The target is a DUF985 domain-containing protein from Bdelloidea.

Target sequence: MLTDLFPNKPQLAYNYLHSLDYTDDLHILVEGDSVDYYLFYDDGHVEHKILGHDYTAGEVPVITSPGTIASKALKLRHGKHGFAFIISVLTPEWSCDRCNIGAGQSFLDKYVGKEEWCTEEFLKELIGPNWKDNQIIHNQHAQ

Starting binder sequence: MSSLVKKLRRILRKARRLARAALRAHRRWRRRNPPSDDTTVYQVVIPVDDDDDDGGDLYLIISLRIRN

Structure prediction before any mutation:
């Protein structure tokens, strides 16, 4: 059952910092706990949003991520469910070869200090196992 | 009901069934393993074709994120 849901899919693209060339991405929380979204834009600004249904706490039901110009990472928040069921709507056509996984020192140089939460340590946590030296990036789209 | 809406409804029904099955399987796994703060992600990528559409295709990703 579990392997049928993820036949050799790249966990890295969905858990840690990544971006999509060309394809816009819209996320909807169907059920479960809220999810932290950390967004990084080419113009240098950053966003922290919470996908969730507690609107009085500032959570939003839908989060968009424009193709090419934005990178994102997600963290499941602690709550009573222990899961989040999310639907992503992607247009135009999604392809794993347009998914850019990971980042390196230039990402840190660009975003460290942009907000209080943009510490070197936290940005490295969002990159996770996908830390890249700045020399070779092109072959890391899929596992 | 349009053909796109009917197709999306079918996809969503399958996705809910798969998500419930994945949750049950994960809870069985949890009983045999120490708890952690790690998250497991299950995803299925579903192209949504409209044969009349000569533009870009629509894709869905059905994602279940579960704390271990």
């Amino acid at each position: 059952m579990l392997t049928d849901l993820f036949p050799n899919k790249p966990q890295l693209a969905y858990n840690y910092l990544h971006s999509l060339d060309y394809t816009d991405d819209l996320h909807i929380l169907v059920e479960g706990d809220s999810v932290d979204y950390y967004l990084f834009y080419d113009d240098g600004h950053v966003e922290h949003k919470i996908l969730g249904h507690d609107y009085t706490a500032g959570e939003v039901p839908v989060i968009t991520s424009p193709g090419t110009i934005a990178s994102k990472a997600l963290k499941l928040r602690h709550g009573k469910h222990g899961f989040a069921f999310i639907i992503s709507v992607l247009t135009p056509e999604w392809s794993c070869d347009r998914c850019n996984i990971g980042a390196g020192q230039s990402f840190l140089d660009k975003y460290v200090g942009k907000e209080e939460w943009c510490t070197e340590e936290f940005l490295k946590e969002l990159i996770g196992p996908n830390w890249k030296d700045n020399q070779i990036i092109h072959n890391q789209h899929a596992q | 009901m349009s053909s796109l809406v009917k197709k999306l409804r079918r996809i969503l029904r399958k996705a809910r069934r798969l998500a419930r099955a994945a949750l049950r399987a994960h809870r069985r796994w949890r009983r045999r393993n120490p708890p952690s703060d790690d998250t497991t992600v299950y995803q299925v990528v579903i192209p949504v074709d409209d044969d009349d559409d000569d533009g870009g295709d629509l894709y869905l990703i059905i994602s279940l994120r579960i704390r271990n």

All structures and binding outcomes described here are computed predictions, not measurements.

## Design 1

The binder receives A22L, L64V and R65S. Its helix residue A22 grazes target L5. On its second strand, L64 rests against target F83 and F85, while R65 contacts target L74 and hydrogen-bonds to the backbone of Y14.

In silico, the design ties with the starting binder, which remains the running best. L22 finds no steady partner, V64 makes only faint contact, and S65 keeps just the backbone pairing with target A84. The lost side-chain contacts appear dispensable in this combination.

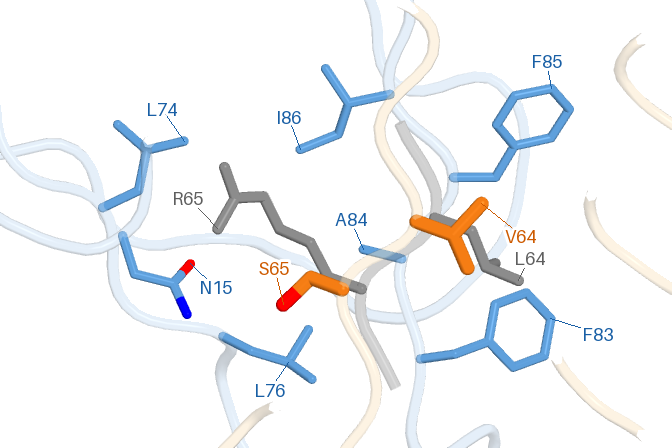
R65S and L64V near target L74, F83, A84 and F85, with old side chains gray, new ones orange and target residues blue. Here and below, any dashes link polar atoms that lie close in one sampled model; the text counts only contacts that most of the models share.

## Design 2

R27T replaces a helix arginine that brushes target F83, and V45P replaces a first-strand valine lying against target W94.

The pair underperforms the running best in silico and is dropped. Neither new residue holds a target contact, and binder I62 and I66 lose target I87 and F83, respectively. Proline, which lacks a backbone NH, may disturb the strand, though its effect is not isolated.

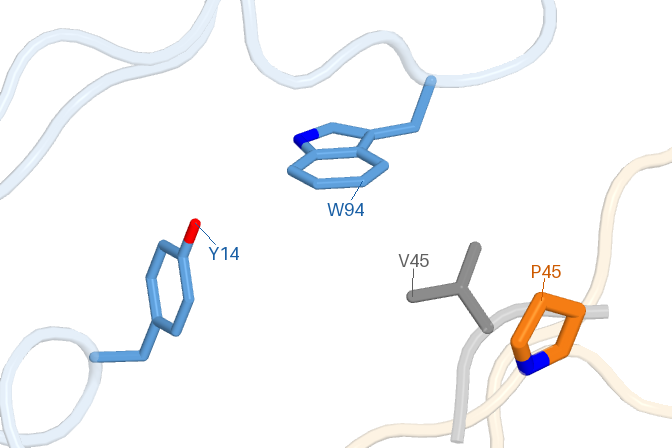
V45P beside target Y14 and W94.

## Design 3

L12M alters a helix contact with target I87. R67Y alters a second-strand residue that lies against target H78 and hydrogen-bonds to the backbones of L76 and G82.

This design underperforms by a wide margin in silico and is discarded. Yet M12 adds target V30, and Y67 keeps the old partners while gaining a hydrogen bond to H78. Although binder R65 loses its bond to target Y14, the contacts do not explain so large a drop.

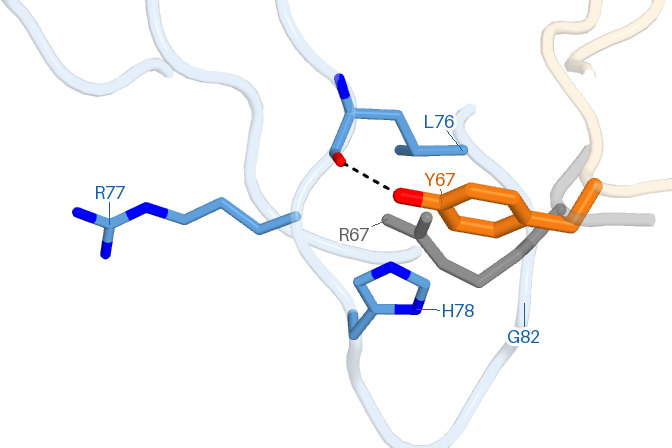
R67Y among target L76, R77, H78 and G82.

## Design 4

I61G removes a second-strand side chain touching target L90, while R67Q shortens the one beside target H78.

The computed result is level with the running best, which stays. Backbone pairing with target S88 and G82 survives, and Q67 both touches and hydrogen-bonds to H78. Strands pair through main-chain atoms, which may explain why even glycine is tolerated at binder position 61.

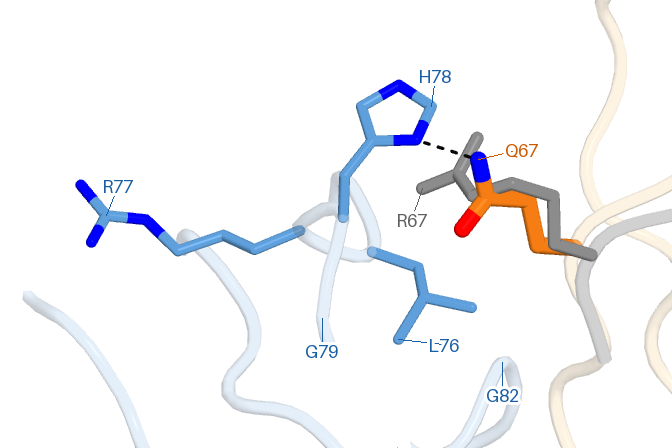
R67Q with target L76, H78 and G82 nearby.

## Design 5

L23M changes a helix leucine that sits against target F83. D37N neutralizes a loop aspartate in slight contact with target H78.

In silico the combination underperforms, so neither substitution is kept. M23 still meets F83, but binder I66 no longer does, and N37 has no lasting contact. A poorer fit around F83 is possible, although design 4 loses the same I66 contact without penalty.

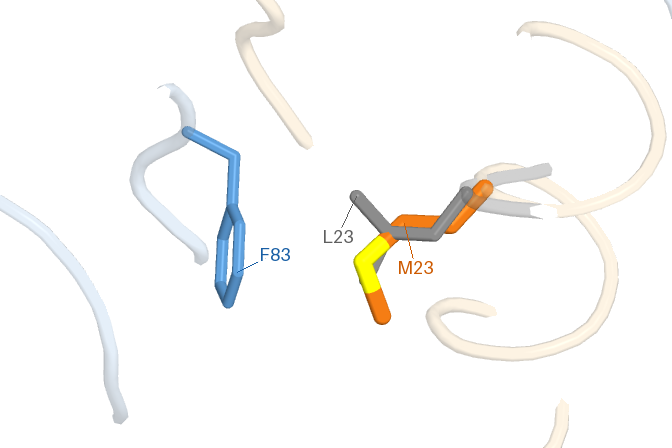
L23M next to target F83.

## Design 6

Y59K and R67S change opposite ends of the second strand. Y59 lies against target L90, E93 and W94, and R67 against target H78.

The design heavily underperforms the running best in silico and is set aside. Both positions keep their backbone pairing, but K59 loses side-chain contact with L90 and S67 loses H78. Stripping contacts from both ends plausibly loosens the strand, with each substitution's share unknown.

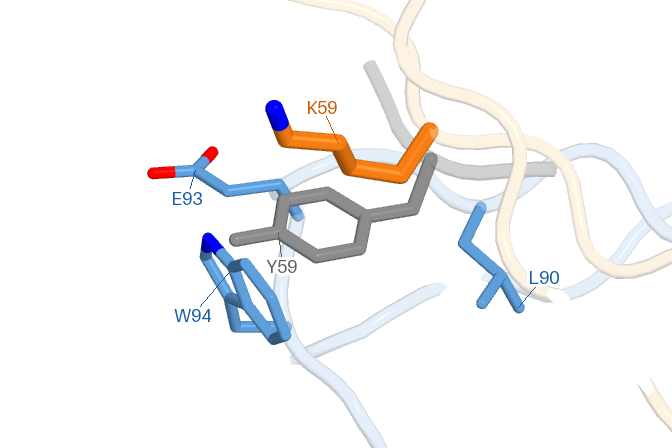
Y59K facing target L90, E93 and W94.

## Design 7

L58F and I61L exchange hydrophobic second-strand residues that touch target V89 and L90, respectively.

Performance in silico is about the same, and the starting binder stays. F58 retains V89, while L61 retains L90 and also reaches target Y14. Both sites seem to accept different nonpolar shapes.

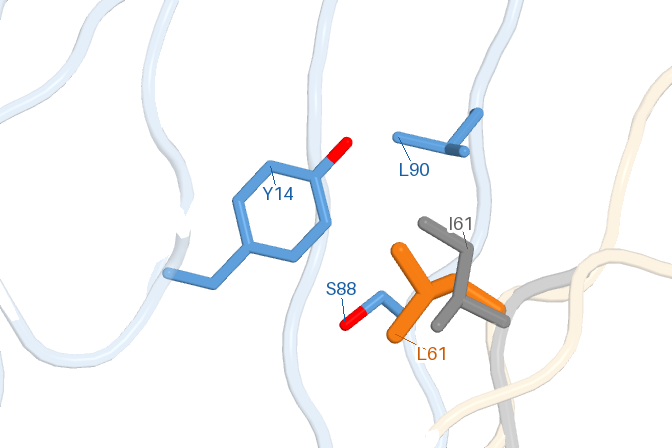
I61L near target Y14, S88 and L90.

## Design 8

L12V and A22S modify the helix, where L12 contacts target I87 and A22 skims target L5. T39I modifies a first-strand contact with target L76.

The design matches the running best in silico without replacing it. V12 and I39 keep their predecessors' partners, and S22 remains peripheral. Binder R65 loses target Y14 and L74, again suggesting that those contacts matter little.

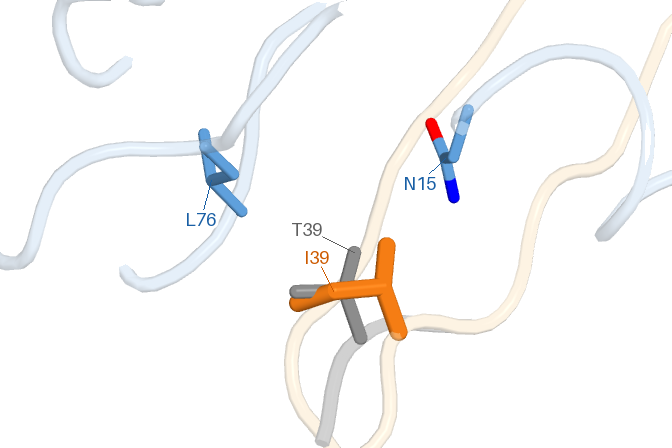
T39I beside target N15 and L76.

## Design 9

L18D and I61E introduce two acidic side chains. In the helix, L18 touches target L5; in the second strand, I61 touches target L90.

This pair outperforms the starting binder in silico and becomes the running best. D18 contacts target F6, and E61 gains a hydrogen bond to target S88 while retaining L90. The binder's first strand also picks up target P10, Q11 and L90. Closer engagement of the target's N-terminal loop may contribute, but neither substitution can be credited alone.

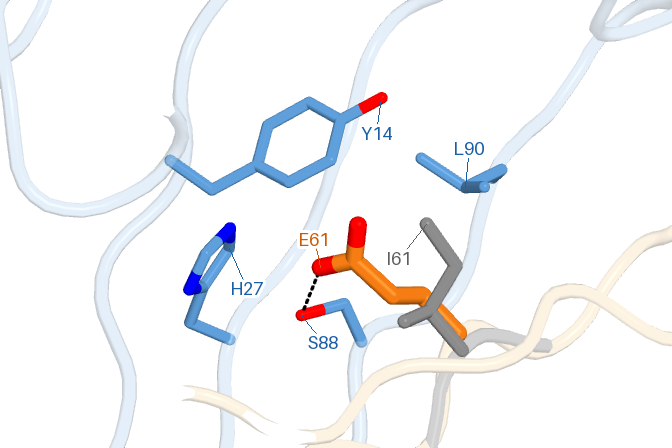
I61E among target Y14, H27, S88 and L90.

## Design 10

T39V, L58F and R65Y all fall on the binder's strands. In the running best, T39 contacts target N15 and L76, L58 contacts target V89, and R65 hydrogen-bonds to N15.

The design outperforms in silico, and all three substitutions carry forward. V39 keeps L76, F58 keeps V89, and Y65 settles against target N15 and I86. An aromatic ring may cover this patch better than a flexible arginine, although the other changes could account for the gain.

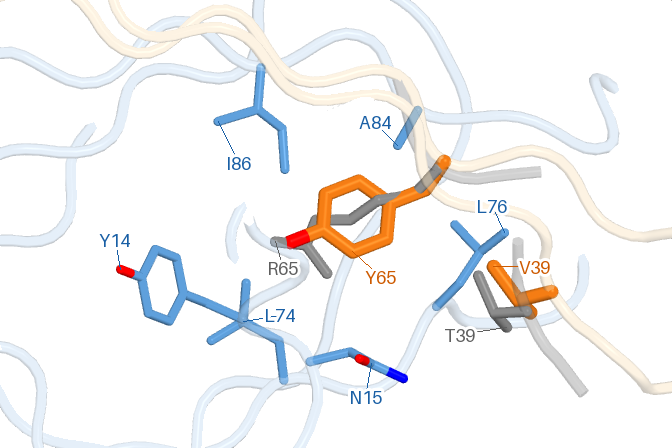
R65Y and T39V near target N15, L76, A84 and I86.

## Design 11

R20Y replaces a helix arginine that forms a salt bridge with target E31. V45I enlarges a first-strand residue touching target L90 and W94.

The computed outcome is essentially unchanged, and neither is adopted. Y20 touches and hydrogen-bonds to E31, perhaps compensating for the salt bridge. I45 keeps both partners and, unlike proline, shares valine's preference for strands.

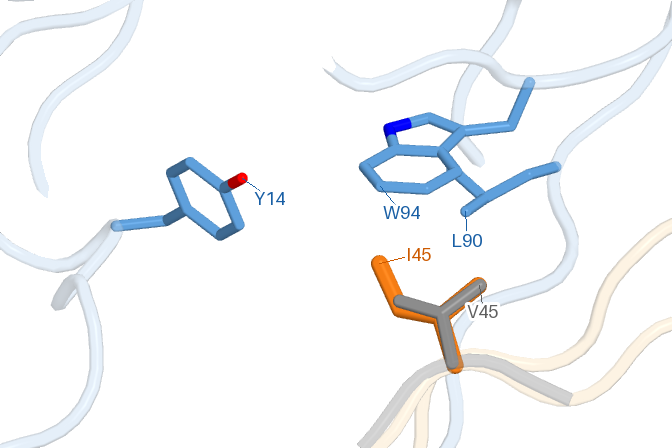
V45I alongside target Y14, L90 and W94.

## Design 12

D18L restores the original helix leucine where aspartate touches target T3 and L5 and hydrogen-bonds to the L5 backbone. V44A trims a first-strand contact with L5.

The result underperforms in silico, leaving the running best in place. L18 only brushes target L5 and F6, and A44 shifts to F6. Leucine's side chain cannot accept a hydrogen bond, so this result and design 9 both suggest that aspartate suits the loop. The smaller A44 may also carry a cost.

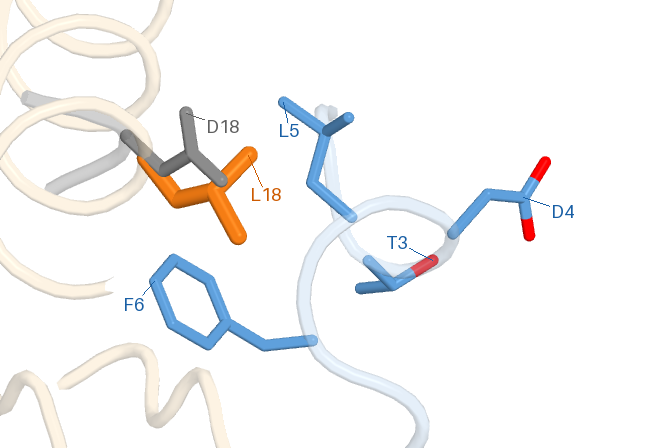
D18L beside target T3, D4, L5 and F6.

## Design 13

A21Q lengthens a helix residue that grazes target T3. V41A shortens a first-strand residue in light contact with target P10 and N15.

In silico the design is on a par with the running best, which is retained. Q21 has no stable partner, while A41 pairs with target Q11 through its backbone. Neither side chain appears to contribute much.

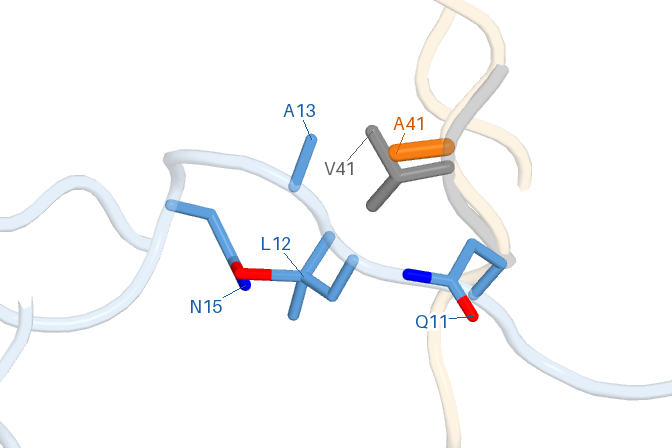
V41A near target Q11, L12, A13 and N15.

## Design 14

R16Q changes a helix residue that touches target F85 and forms a salt bridge with E31. Y65M replaces the second-strand ring against target N15 and I86.

The design holds even in silico and is not carried forward. Q16 keeps F85 without the salt bridge, and M65 reaches target V35, L74 and L76. The charge pair seems optional, and position 65 apparently need not be aromatic.

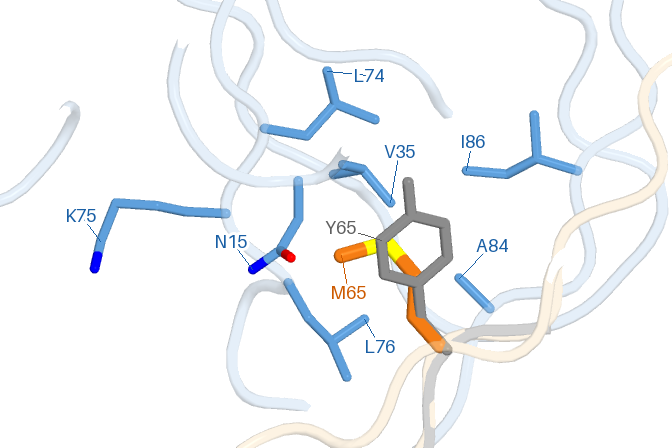
Y65M among target N15, V35, L74, L76 and I86.

## Design 15

A22L enlarges a helix residue now touching target F6. E61L removes the charge from a second-strand residue against target L90.

Together they outperform in silico, giving a new running best. L22 spans target T3 and F6, L61 contacts target S88 and L90, and binder K14 gains a salt bridge with target D4. Both leucines appeared earlier in designs that tied, so context probably matters: D18 may now hold the target loop within reach of L22.

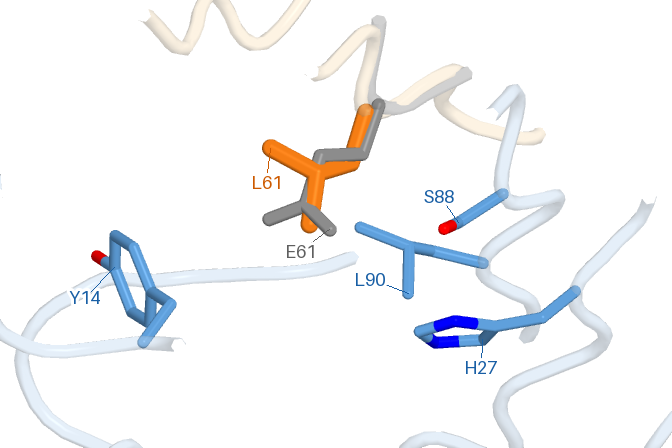
E61L with target Y14, H27, S88 and L90.

## Design 16

A15Y and I46W introduce large aromatic side chains. Helix residue A15 sits against target F85, and first-strand I46 against target L5.

In silico this design underperforms severely, and it is dropped. Y15 only skims F85, W46 has no steady contact, and binder K14 and D18 lose some of their contacts with the target's N-terminal loop. Probably one or both rings are too bulky for their sites.

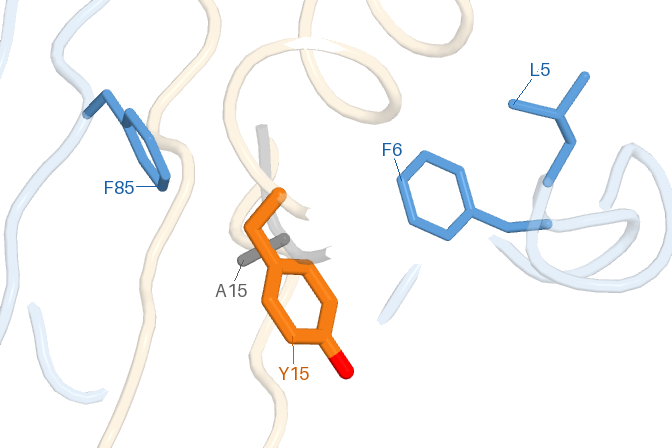
A15Y near target L5, F6 and F85.

## Design 17

A15R puts a long, positive side chain at the helix contact with target F85. Y65E puts a negative one at the second-strand contact with target N15 and I86.

The design greatly underperforms the running best in silico and is not kept. The prediction cannot place the binder reliably, so there are no new contacts to interpret. Crowding at binder position 15, or burying either charge against nonpolar surface, is a plausible cause.

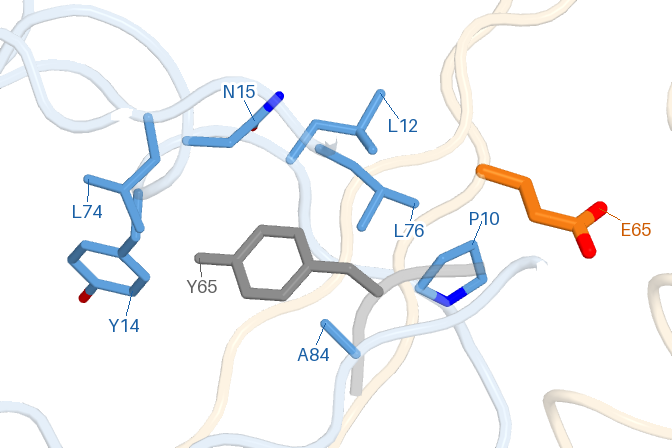
Y65E laid onto the earlier design's pose, near target Y14, N15, L74 and L76.

## What the target wants

Design 15 is the overall best and far outperforms the starting binder in silico, with a confidently predicted interface. It carries L18D, A22L, T39V, L58F, I61L and R65Y.

Final binder sequence: MSSLVKKLRRILRKARRDARALLRAHRRWRRRNPPSDDVTVYQVVIPVDDDDDDGGDFYLLISLYIRN

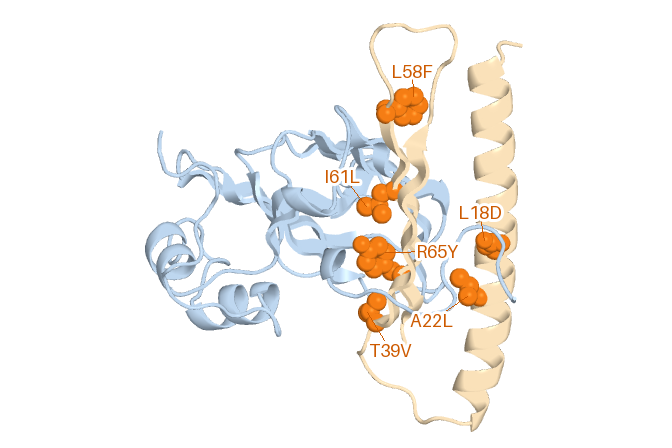
The whole final complex, with the target pale blue, the binder pale orange and side chains that differ from the start as orange spheres.

The predictions favor a binder strand whose positions 59, 61, 63, 65 and 67 pair with the backbones of target L90, I86, S88, A84 and G82 along one strand edge. Because substitutions come in groups, side-chain preferences are inferences. They point to tyrosine at 59 against target L90 and W94, tyrosine or methionine at 65, and arginine or glutamine at 67 beside target H78. Position 61 is permissive.

Around that strand, the predictions favor nonpolar cover for target F83 and F85 from binder L12, A15, A19, L23 and L64, with position 15 kept small. The target's N-terminal loop appears to want mixed chemistry: binder D18 for backbone hydrogen bonds, K14 for a salt bridge, and L22, V44 and I46 against target L5 and F6.

The changes to avoid, each seen in a pair that underperforms in silico, are chiefly bulk at binder positions 15 and 46, proline at 45, lysine at 59, glutamate at 65, tyrosine or serine at 67, and loss of the aspartate at 18.